Designing a nanobody against an acidic helical surface

A protein surface rich in carboxylates poses a chemical problem: its charges are comfortable in water, and a binder that covers them must offer something in return. The target here, a conserved domain protein from Acaryochloris, presented such a surface, with aspartates and glutamates surrounding a small hydrophobic patch on its helices.

The target sequence was: MAENGVQDRVKLVFSDILDIDLQTISDDLGPDNCDSWDSMNNLRLITALEEEFSISFSMEEISSMVDISRVFELIESKS

The starting nanobody was: EVQLVESGGGLVQAGGSLRLSCVASGITISRKRMAWYRQPPGNERDWVATIARRGTAYADSVKGRFTVSRDNAKNTLYLQMNSLEPEDTATYYCWDTRNRIWGQGTLVTVSS

The predicted pose of the binder on its target:
């Protein structure tokens, strides 16, 4: 069960920032398998996620974002 | 000053349709991530739909029935609501995530 549409909303942010099709986003999407998830776009993703969910990430949390599933976990834990 | 003004709400029988409008002023909504939320009587605001630069997302309860769109020339966000159910009764708000601005809302009442 995706509470408050967290996964769908995260995927939409990723699609928007990384300029990729929403349908191509798998739960294992990460910098190692997505060329557009580079360091510049990582900063843009963090900012957009903080805006979307009205949260703040710590540096430790940012460092732990090795794939989109980790992002789901972090946001769900902070809601 | 940034303002969002919703309109188009009203009373409709179950199975009916409505189109809600949200006119923005003070900002340009093109390519911005914009959303619709709704607040059923006596409840919290629930996410309904989001439109972003390259896509849309919908709450499970409205998928296939509601469509979010925008008209950049009119600086207006729309929510087309079809196959309305009594559970869709709520005040509907548009939301600008970046500026953290709500509209005043428009009431939709769906009678059985």
């Amino acid at each position: 069960m995706a509470e408050n549409g967290v996964q769908d909303r995260v995927k939409l942010v990723f699609s928007d920032i990384l300029d990729i099709d929403l349908q191509t986003i798998s739960d294992d999407l990460g910098p190692d398998n997505c060329d557009s998830w580079d360091s510049m776009n990582n900063l843009r993703l963090i900012t957009a996620l903080e805006e979307e969910f009205s949260i703040s990430f710590s540096m430790e949390e940012i460092s732990s974002m090795v794939d989109i599933s980790r992002v789901f976990e972090l946001i769900e834990s902070k809601s | 000053e940034v303002q969002l003004v919703e309109s188009g709400g009203g009373l409709v029988q179950a199975g009916g349709s409505l189109r809600l409008s949200c006119v923005a002023s003070g900002i340009t909504i093109s390519r911005k991530r914009m959303a619709w939320y709704r607040q059923p009587p006596g409840n919290e605001r629930d996410w309904v739909a989001t439109i972003a630069r390259r896509g849309t997302a919908y709450a499970d309860s409205v998928k296939g029935r509601f469509t979010v769109s925008r008209d950049n020339a009119k600086n207006t966000l729309y929510l087309q609501m079809n196959s309305l159910e009594p559970e869709d009764t709520a005040t509907y708000y548009c939301w600008d995530t970046r500026n953290r601005i709500w509209g005043q809302g428009t009431l939709v009442t769906v009678s059985s």

Residues were numbered sequentially along each chain, without an antibody numbering scheme. Nothing was measured in a laboratory; every structure and every effect came from computation. Each candidate carried mutations in the binder and was compared with the reference, the best design up to that point, which at first was the starting nanobody.

The first candidate changed arginine 33 to tryptophan and arginine 100 to lysine. Its predicted affinity decreased sharply. Arg33, in CDR1, had formed salt bridges with target Asp16 and Glu52, packed against target Val13 and hydrogen bonded to the backbone of target Ala48. Arg100, in CDR3, had hydrogen bonded to target Ser54. The candidate could not be placed confidently, so its new contacts were unknown, but a neutral indole could not have replaced those salt bridges.

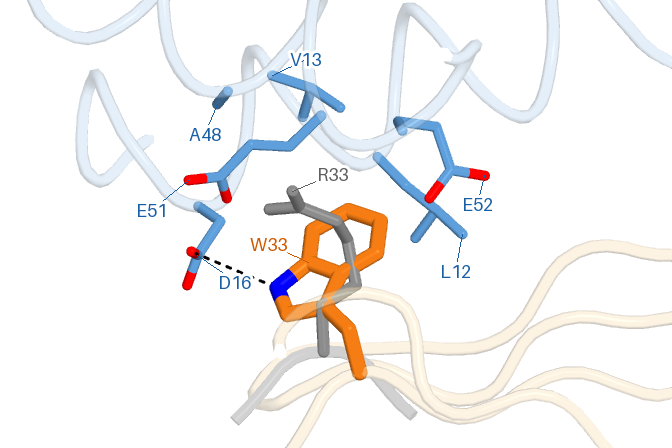
Arginine 33 to tryptophan near target Asp16 and Glu52, with the old side chain gray, the new one orange and target residues blue. These views use one predicted model apiece and draw its polar contacts as dashes; the discussion ignores those that don't recur across predictions.

With arginine 33 to leucine and threonine 56 to valine, modelled binding was much weaker. Thr56, in CDR2, had only grazed target Leu12 and Leu22. No reliable pose emerged, and the likelier cause was leucine, which offered the carboxylates neither charge nor hydrogen bonds.

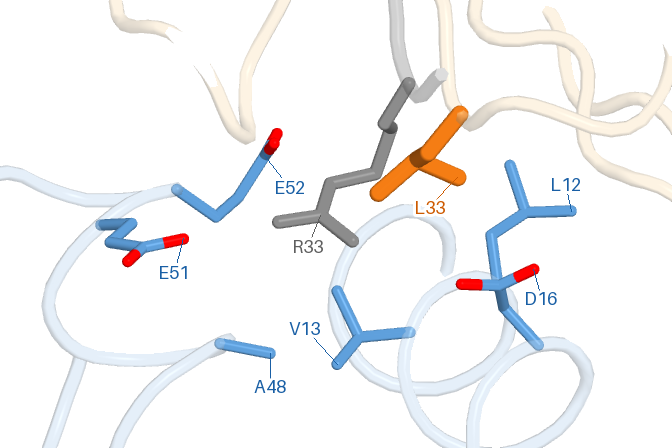
Arginine 33 to leucine near target Val13, Asp16 and Glu52.

For threonine 50 to isoleucine with arginine 98 to glycine, predicted affinity went down steeply. Thr50, in CDR2, had rested against target Leu12, and Arg98, in CDR3, had paired with target Glu51. The new arrangement was uncertain. Isoleucine might have suited a leucine neighbour, but glycine removed an ion pair and may have loosened its loop.

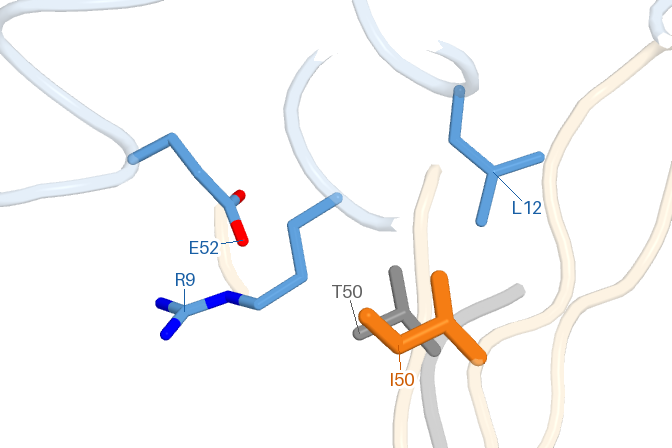
Threonine 50 to isoleucine near target Arg9, Leu12 and Glu52.

After arginine 33 to leucine and arginine 98 to histidine, computed affinity stood far below that of the reference. No dependable complex was found. Histidine is short and mostly neutral, so both arginines' salt bridges were probably forfeited.

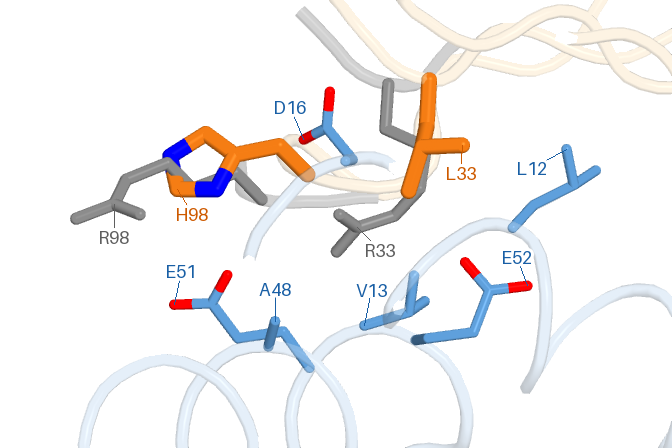
Arginine 33 to leucine and arginine 98 to histidine near target Asp16, Glu51 and Glu52.

Alanine 57 to serine with arginine 98 to serine decreased predicted affinity. Ala57, in CDR2, had packed against target Asp8. The pose was unresolved, but serine at 98 could not have reproduced the ion pair with target Glu51.

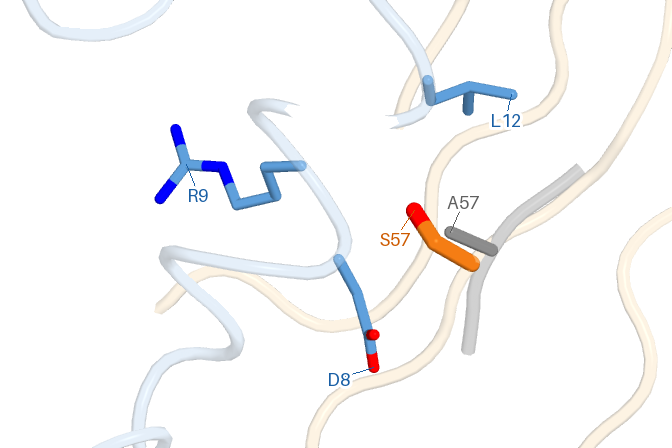
Alanine 57 to serine near target Asp8, Arg9 and Leu12.

Following arginine 33 to asparagine and threonine 56 to histidine, binding was predicted to be much weaker, and the binder's position was unclear. Asparagine could donate hydrogen bonds but lacked arginine's charge and reach, while histidine added a ring at a marginal contact.

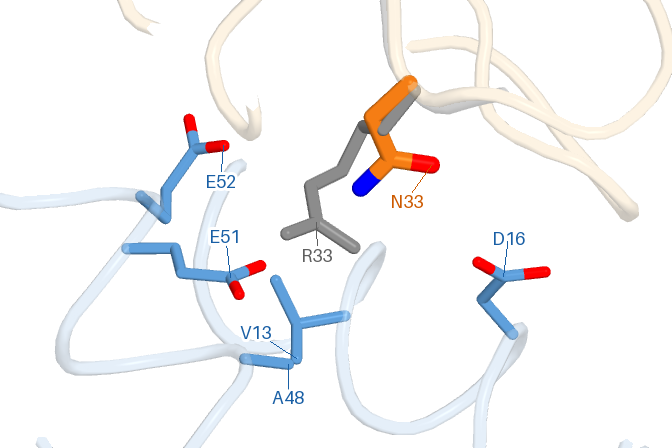
Arginine 33 to asparagine, overlaid on the reference pose, near target Asp16 and Glu52.

With threonine 56 to valine and threonine 97 to methionine, predicted affinity went up, and this candidate became the reference. Val56 only brushed target Leu12. Met97, in CDR3, lay against target Glu51 and Glu52 as threonine had, and its longer, flexible chain may have covered their aliphatic portions better. Neither mutation could be credited alone.

Neighbouring contacts shifted too. Binder Thr50 gained packing and a hydrogen bond with target Glu52. Binder Arg33 gave up that glutamate, now bridging target Asp16 and Glu51 and packing against Ala48. Binder Arg54 lost its packing and backbone hydrogen bond with target Asp19 but kept the salt bridge. Valine's acceptability here also pointed to Leu33 as the trouble in their earlier pairing.

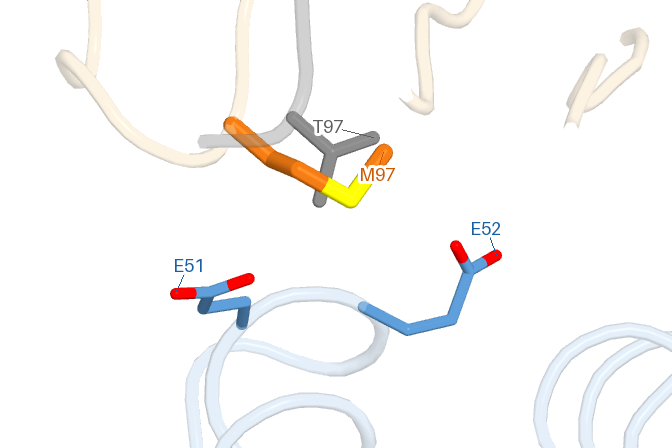
Threonine 97 to methionine beside target Glu51 and Glu52.

Arginine 33 to leucine with valine 56 to aspartate left modelled affinity far below that of the new reference. No trustworthy pose was obtained. Besides removing the bridges to target Asp16 and Glu51, the pair put a negative charge near hydrophobic target Leu12.

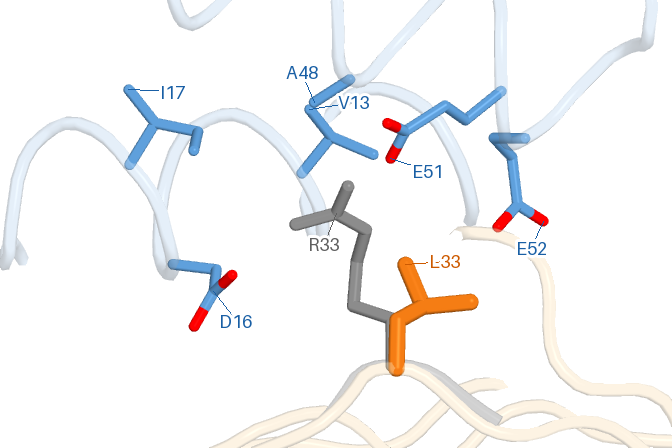
Arginine 33 to leucine, overlaid on the reference pose, near target Asp16, Ala48 and Glu51.

For arginine 33 to histidine with valine 56 to proline, predicted affinity decreased greatly, and the contacts could not be established. Histidine was unlikely to span the two carboxylates, and proline may have distorted the CDR2 backbone.

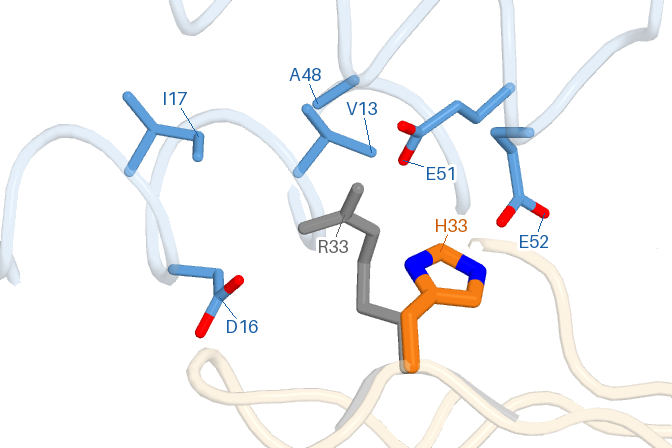
Arginine 33 to histidine, overlaid on the reference pose, near target Asp16 and Glu51.

After arginine 33 to asparagine and threonine 50 to lysine, computed binding was much weaker. Thr50 had fitted against target Leu12 and Glu52. With no settled pose, one could only infer that a positive charge at 50 did not substitute for the one at 33, or that lysine was too long there.

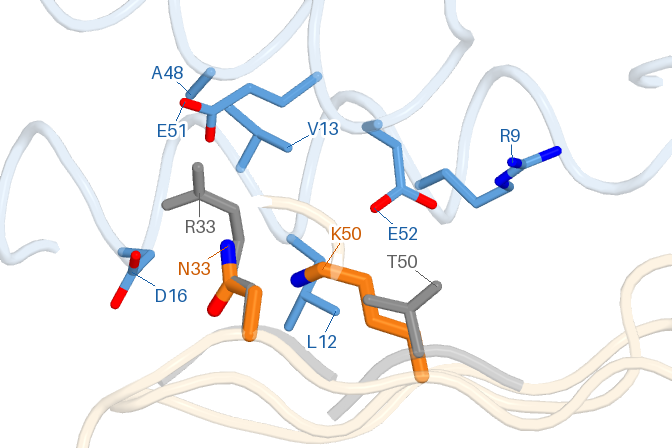
Arginine 33 to asparagine and threonine 50 to lysine, overlaid on the reference pose, near target Leu12, Asp16 and Glu52.

With arginine 33 to asparagine and threonine 50 to asparagine, predicted affinity fell a long way, leaving no credible placement. The amide at 50 might have hydrogen bonded to target Glu52, but it lacked threonine's methyl group, and the charge at 33 was again missing.

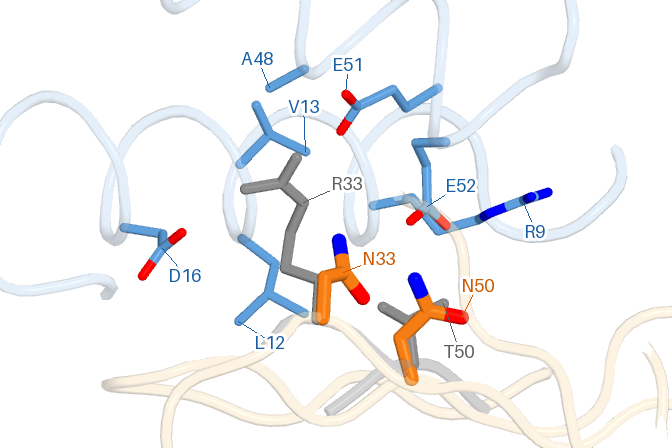
Arginine 33 and threonine 50 to asparagine, overlaid on the reference pose, near target Leu12, Asp16 and Glu52.

Arginine 33 to phenylalanine with threonine 50 to histidine put expected affinity far below that of the reference. The geometry was undetermined. Two rigid rings replaced a flexible cation and a compact hydrogen bond donor, plausibly costing both charge pairing and fit.

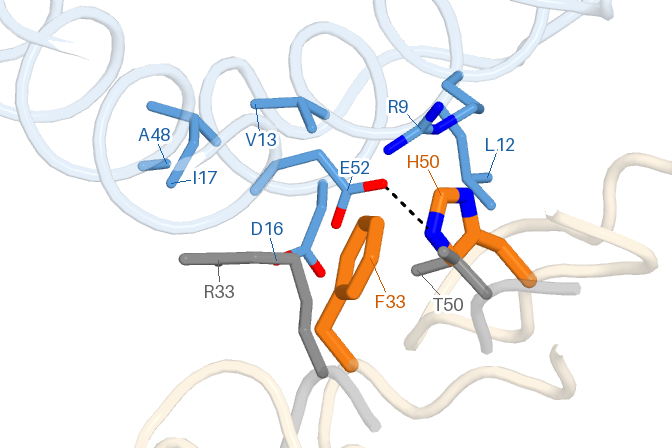
Arginine 33 to phenylalanine and threonine 50 to histidine near target Leu12, Asp16 and Glu52.

Alanine 52 to tryptophan with arginine 54 to glutamine decreased predicted affinity sharply. In CDR2, Ala52 had sat against target Leu12 and Asp16, and Arg54 had paired with target Asp19. No convincing complex formed in the model. Glutamine removed that ion pair, but crowding by tryptophan in a space filled by a methyl group could have been enough.

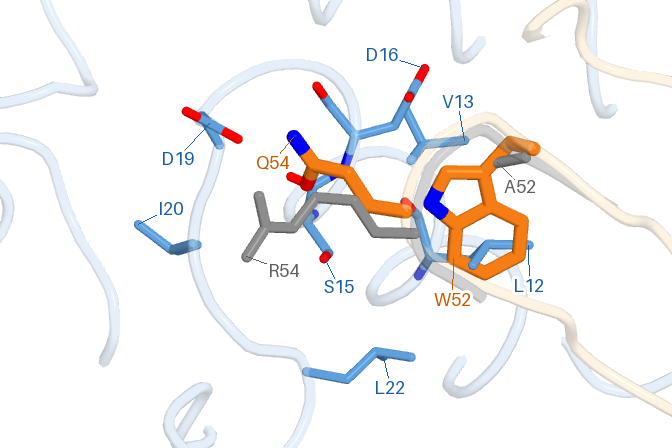
Alanine 52 to tryptophan and arginine 54 to glutamine, overlaid on the reference pose, near target Leu12, Asp16 and Asp19.

With glycine 55 to serine and valine 56 to leucine, modelled binding was much weaker and the pose ambiguous. Both original residues had merely skimmed target Leu12, so contacts did not explain the loss. The CDR2 turn may have needed glycine's backbone freedom or a compact residue at 56.

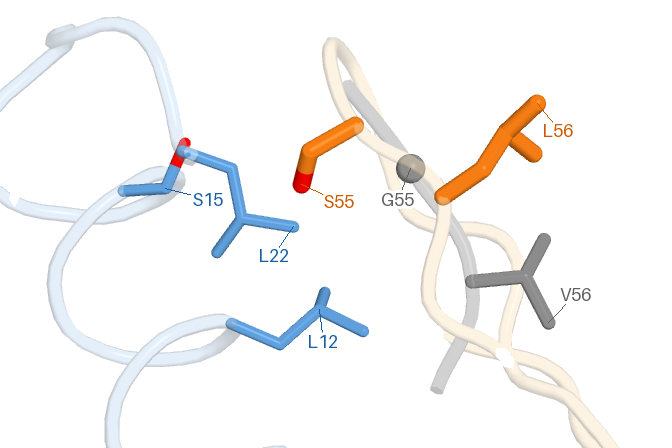
Glycine 55 to serine and valine 56 to leucine near target Leu12, Ser15 and Leu22.

For arginine 33 to methionine with arginine 98 to tryptophan, predicted affinity dropped heavily, without a well-defined pose. Methionine approached arginine's length, but neither replacement could form salt bridges with target Asp16 or Glu51.

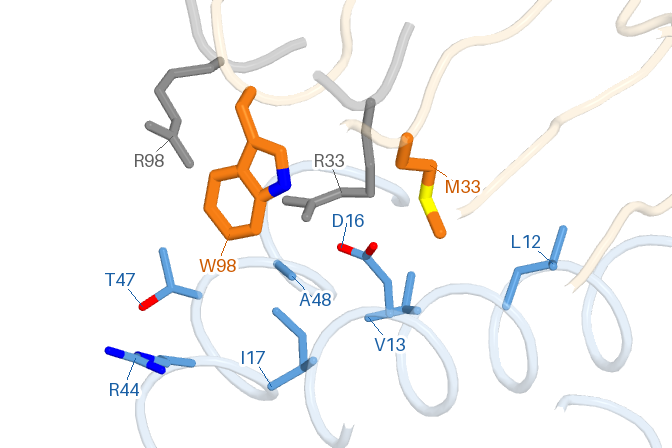
Arginine 33 to methionine and arginine 98 to tryptophan near target Asp16, Arg44 and Ala48.

After alanine 57 to lysine and tyrosine 58 to valine, computed affinity stood far below that of the reference. Ala57 had nestled against target Asp8, Arg9 and Leu12, while Tyr58 had only grazed Asp8. The new contacts were unknown. Lysine may have been crowded or repelled by target Arg9, and losing tyrosine may have disturbed the binder itself.

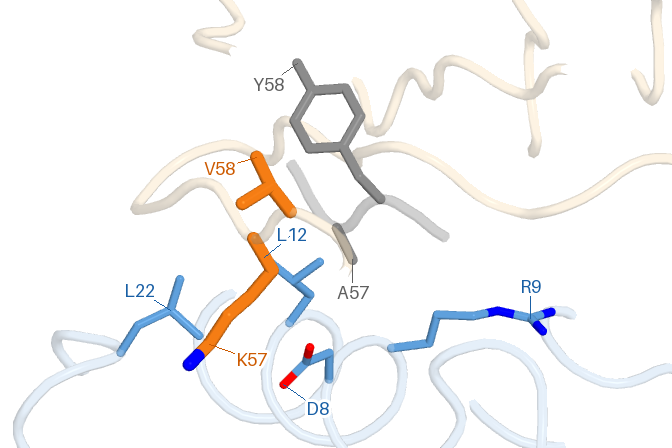
Alanine 57 to lysine and tyrosine 58 to valine near target Asp8, Arg9 and Leu12.

Arginine 54 to lysine with valine 56 to leucine greatly decreased predicted affinity, and the binder could not be positioned reliably. Lysine kept the charge that had paired with target Asp19, so lost charge was no explanation. Suspicion fell on Leu56, present in another large loss, although it was never tested alone.

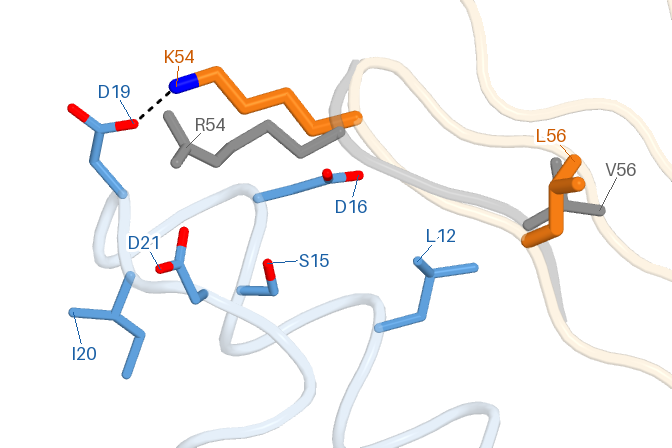
Arginine 54 to lysine and valine 56 to leucine near target Leu12, Ser15 and Asp19.

With arginine 54 to asparagine and alanine 59 to glycine, predicted binding was stronger, and both mutations entered the reference. Asn54 exchanged the salt bridge to target Asp19 for a hydrogen bond to the backbone of target Ser15, while binder Arg53 took up the pairing with Asp19. Position 54 thus did not require a charge, and a short amide may have fitted better than the longer glutamine or lysine. Position 59 made no steady contact either way, but a contribution from glycine could not be excluded.

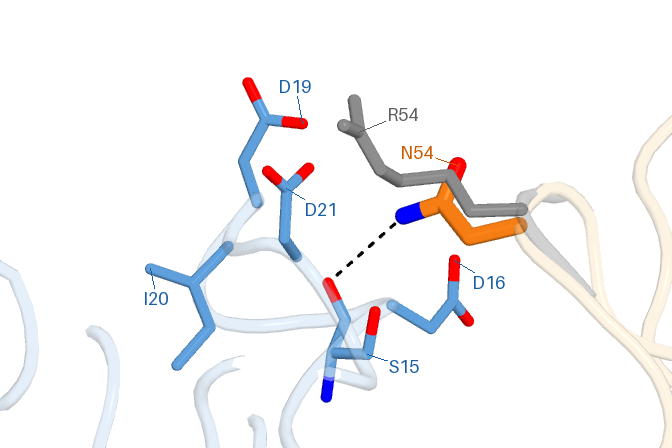
Arginine 54 to asparagine near target Ser15, Asp16 and Asp19.

For arginine 31 to glycine with arginine 100 to lysine, predicted affinity rose, and this candidate became the reference. Neither position, in CDR1 and CDR3 respectively, held a steady target contact before or after, so the interface offered no explanation. An effect on loop shape was possible.

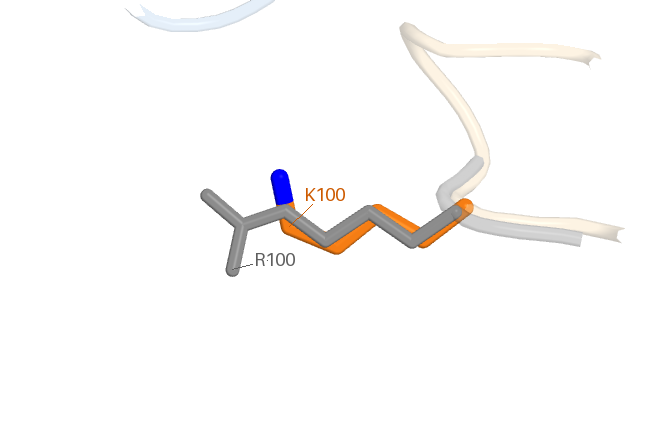
Arginine 100 to lysine, with no target residue close enough to be drawn.

That candidate was the best overall, with a confidently modelled interface and predicted binding far stronger than at the start. It carried Gly31, Asn54, Val56, Gly59, Met97 and Lys100.

Its sequence was: EVQLVESGGGLVQAGGSLRLSCVASGITISGKRMAWYRQPPGNERDWVATIARNGVAYGDSVKGRFTVSRDNAKNTLYLQMNSLEPEDTATYYCWDMRNKIWGQGTLVTVSS

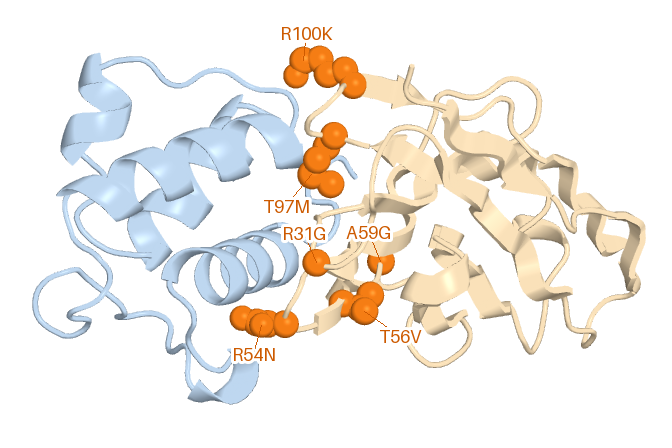
The final complex, with the target pale blue, the binder pale orange and side chains that differ from the start as orange spheres.

The predictions favored positive charge placed precisely against the target's acids: binder Arg33 against Asp16 and Glu51, and binder Arg98 against Glu51. Every candidate replacing either arginine fared worse, although each carried a second mutation. Binder Arg53, paired with target Asp16 and Asp19, and framework Lys63, paired with target Asp8, added further salt bridges. These were never varied, nor was framework Trp47, which packed against target Asn4, Gly5 and Arg9.

Between the charges, the models favored small binder side chains: Thr50 against target Leu12 and Glu52, Ala52 against Leu12 and Asp16, and Ala57 against Asp8 and Arg9. They also favored a short amide at 54 for target Ser15 and, as a pair, valine at 56 with methionine at 97, the latter lying over the target's glutamates. They argued against neutral replacements at 33 or 98, larger residues at 50, 52 or 57, and leucine at 56.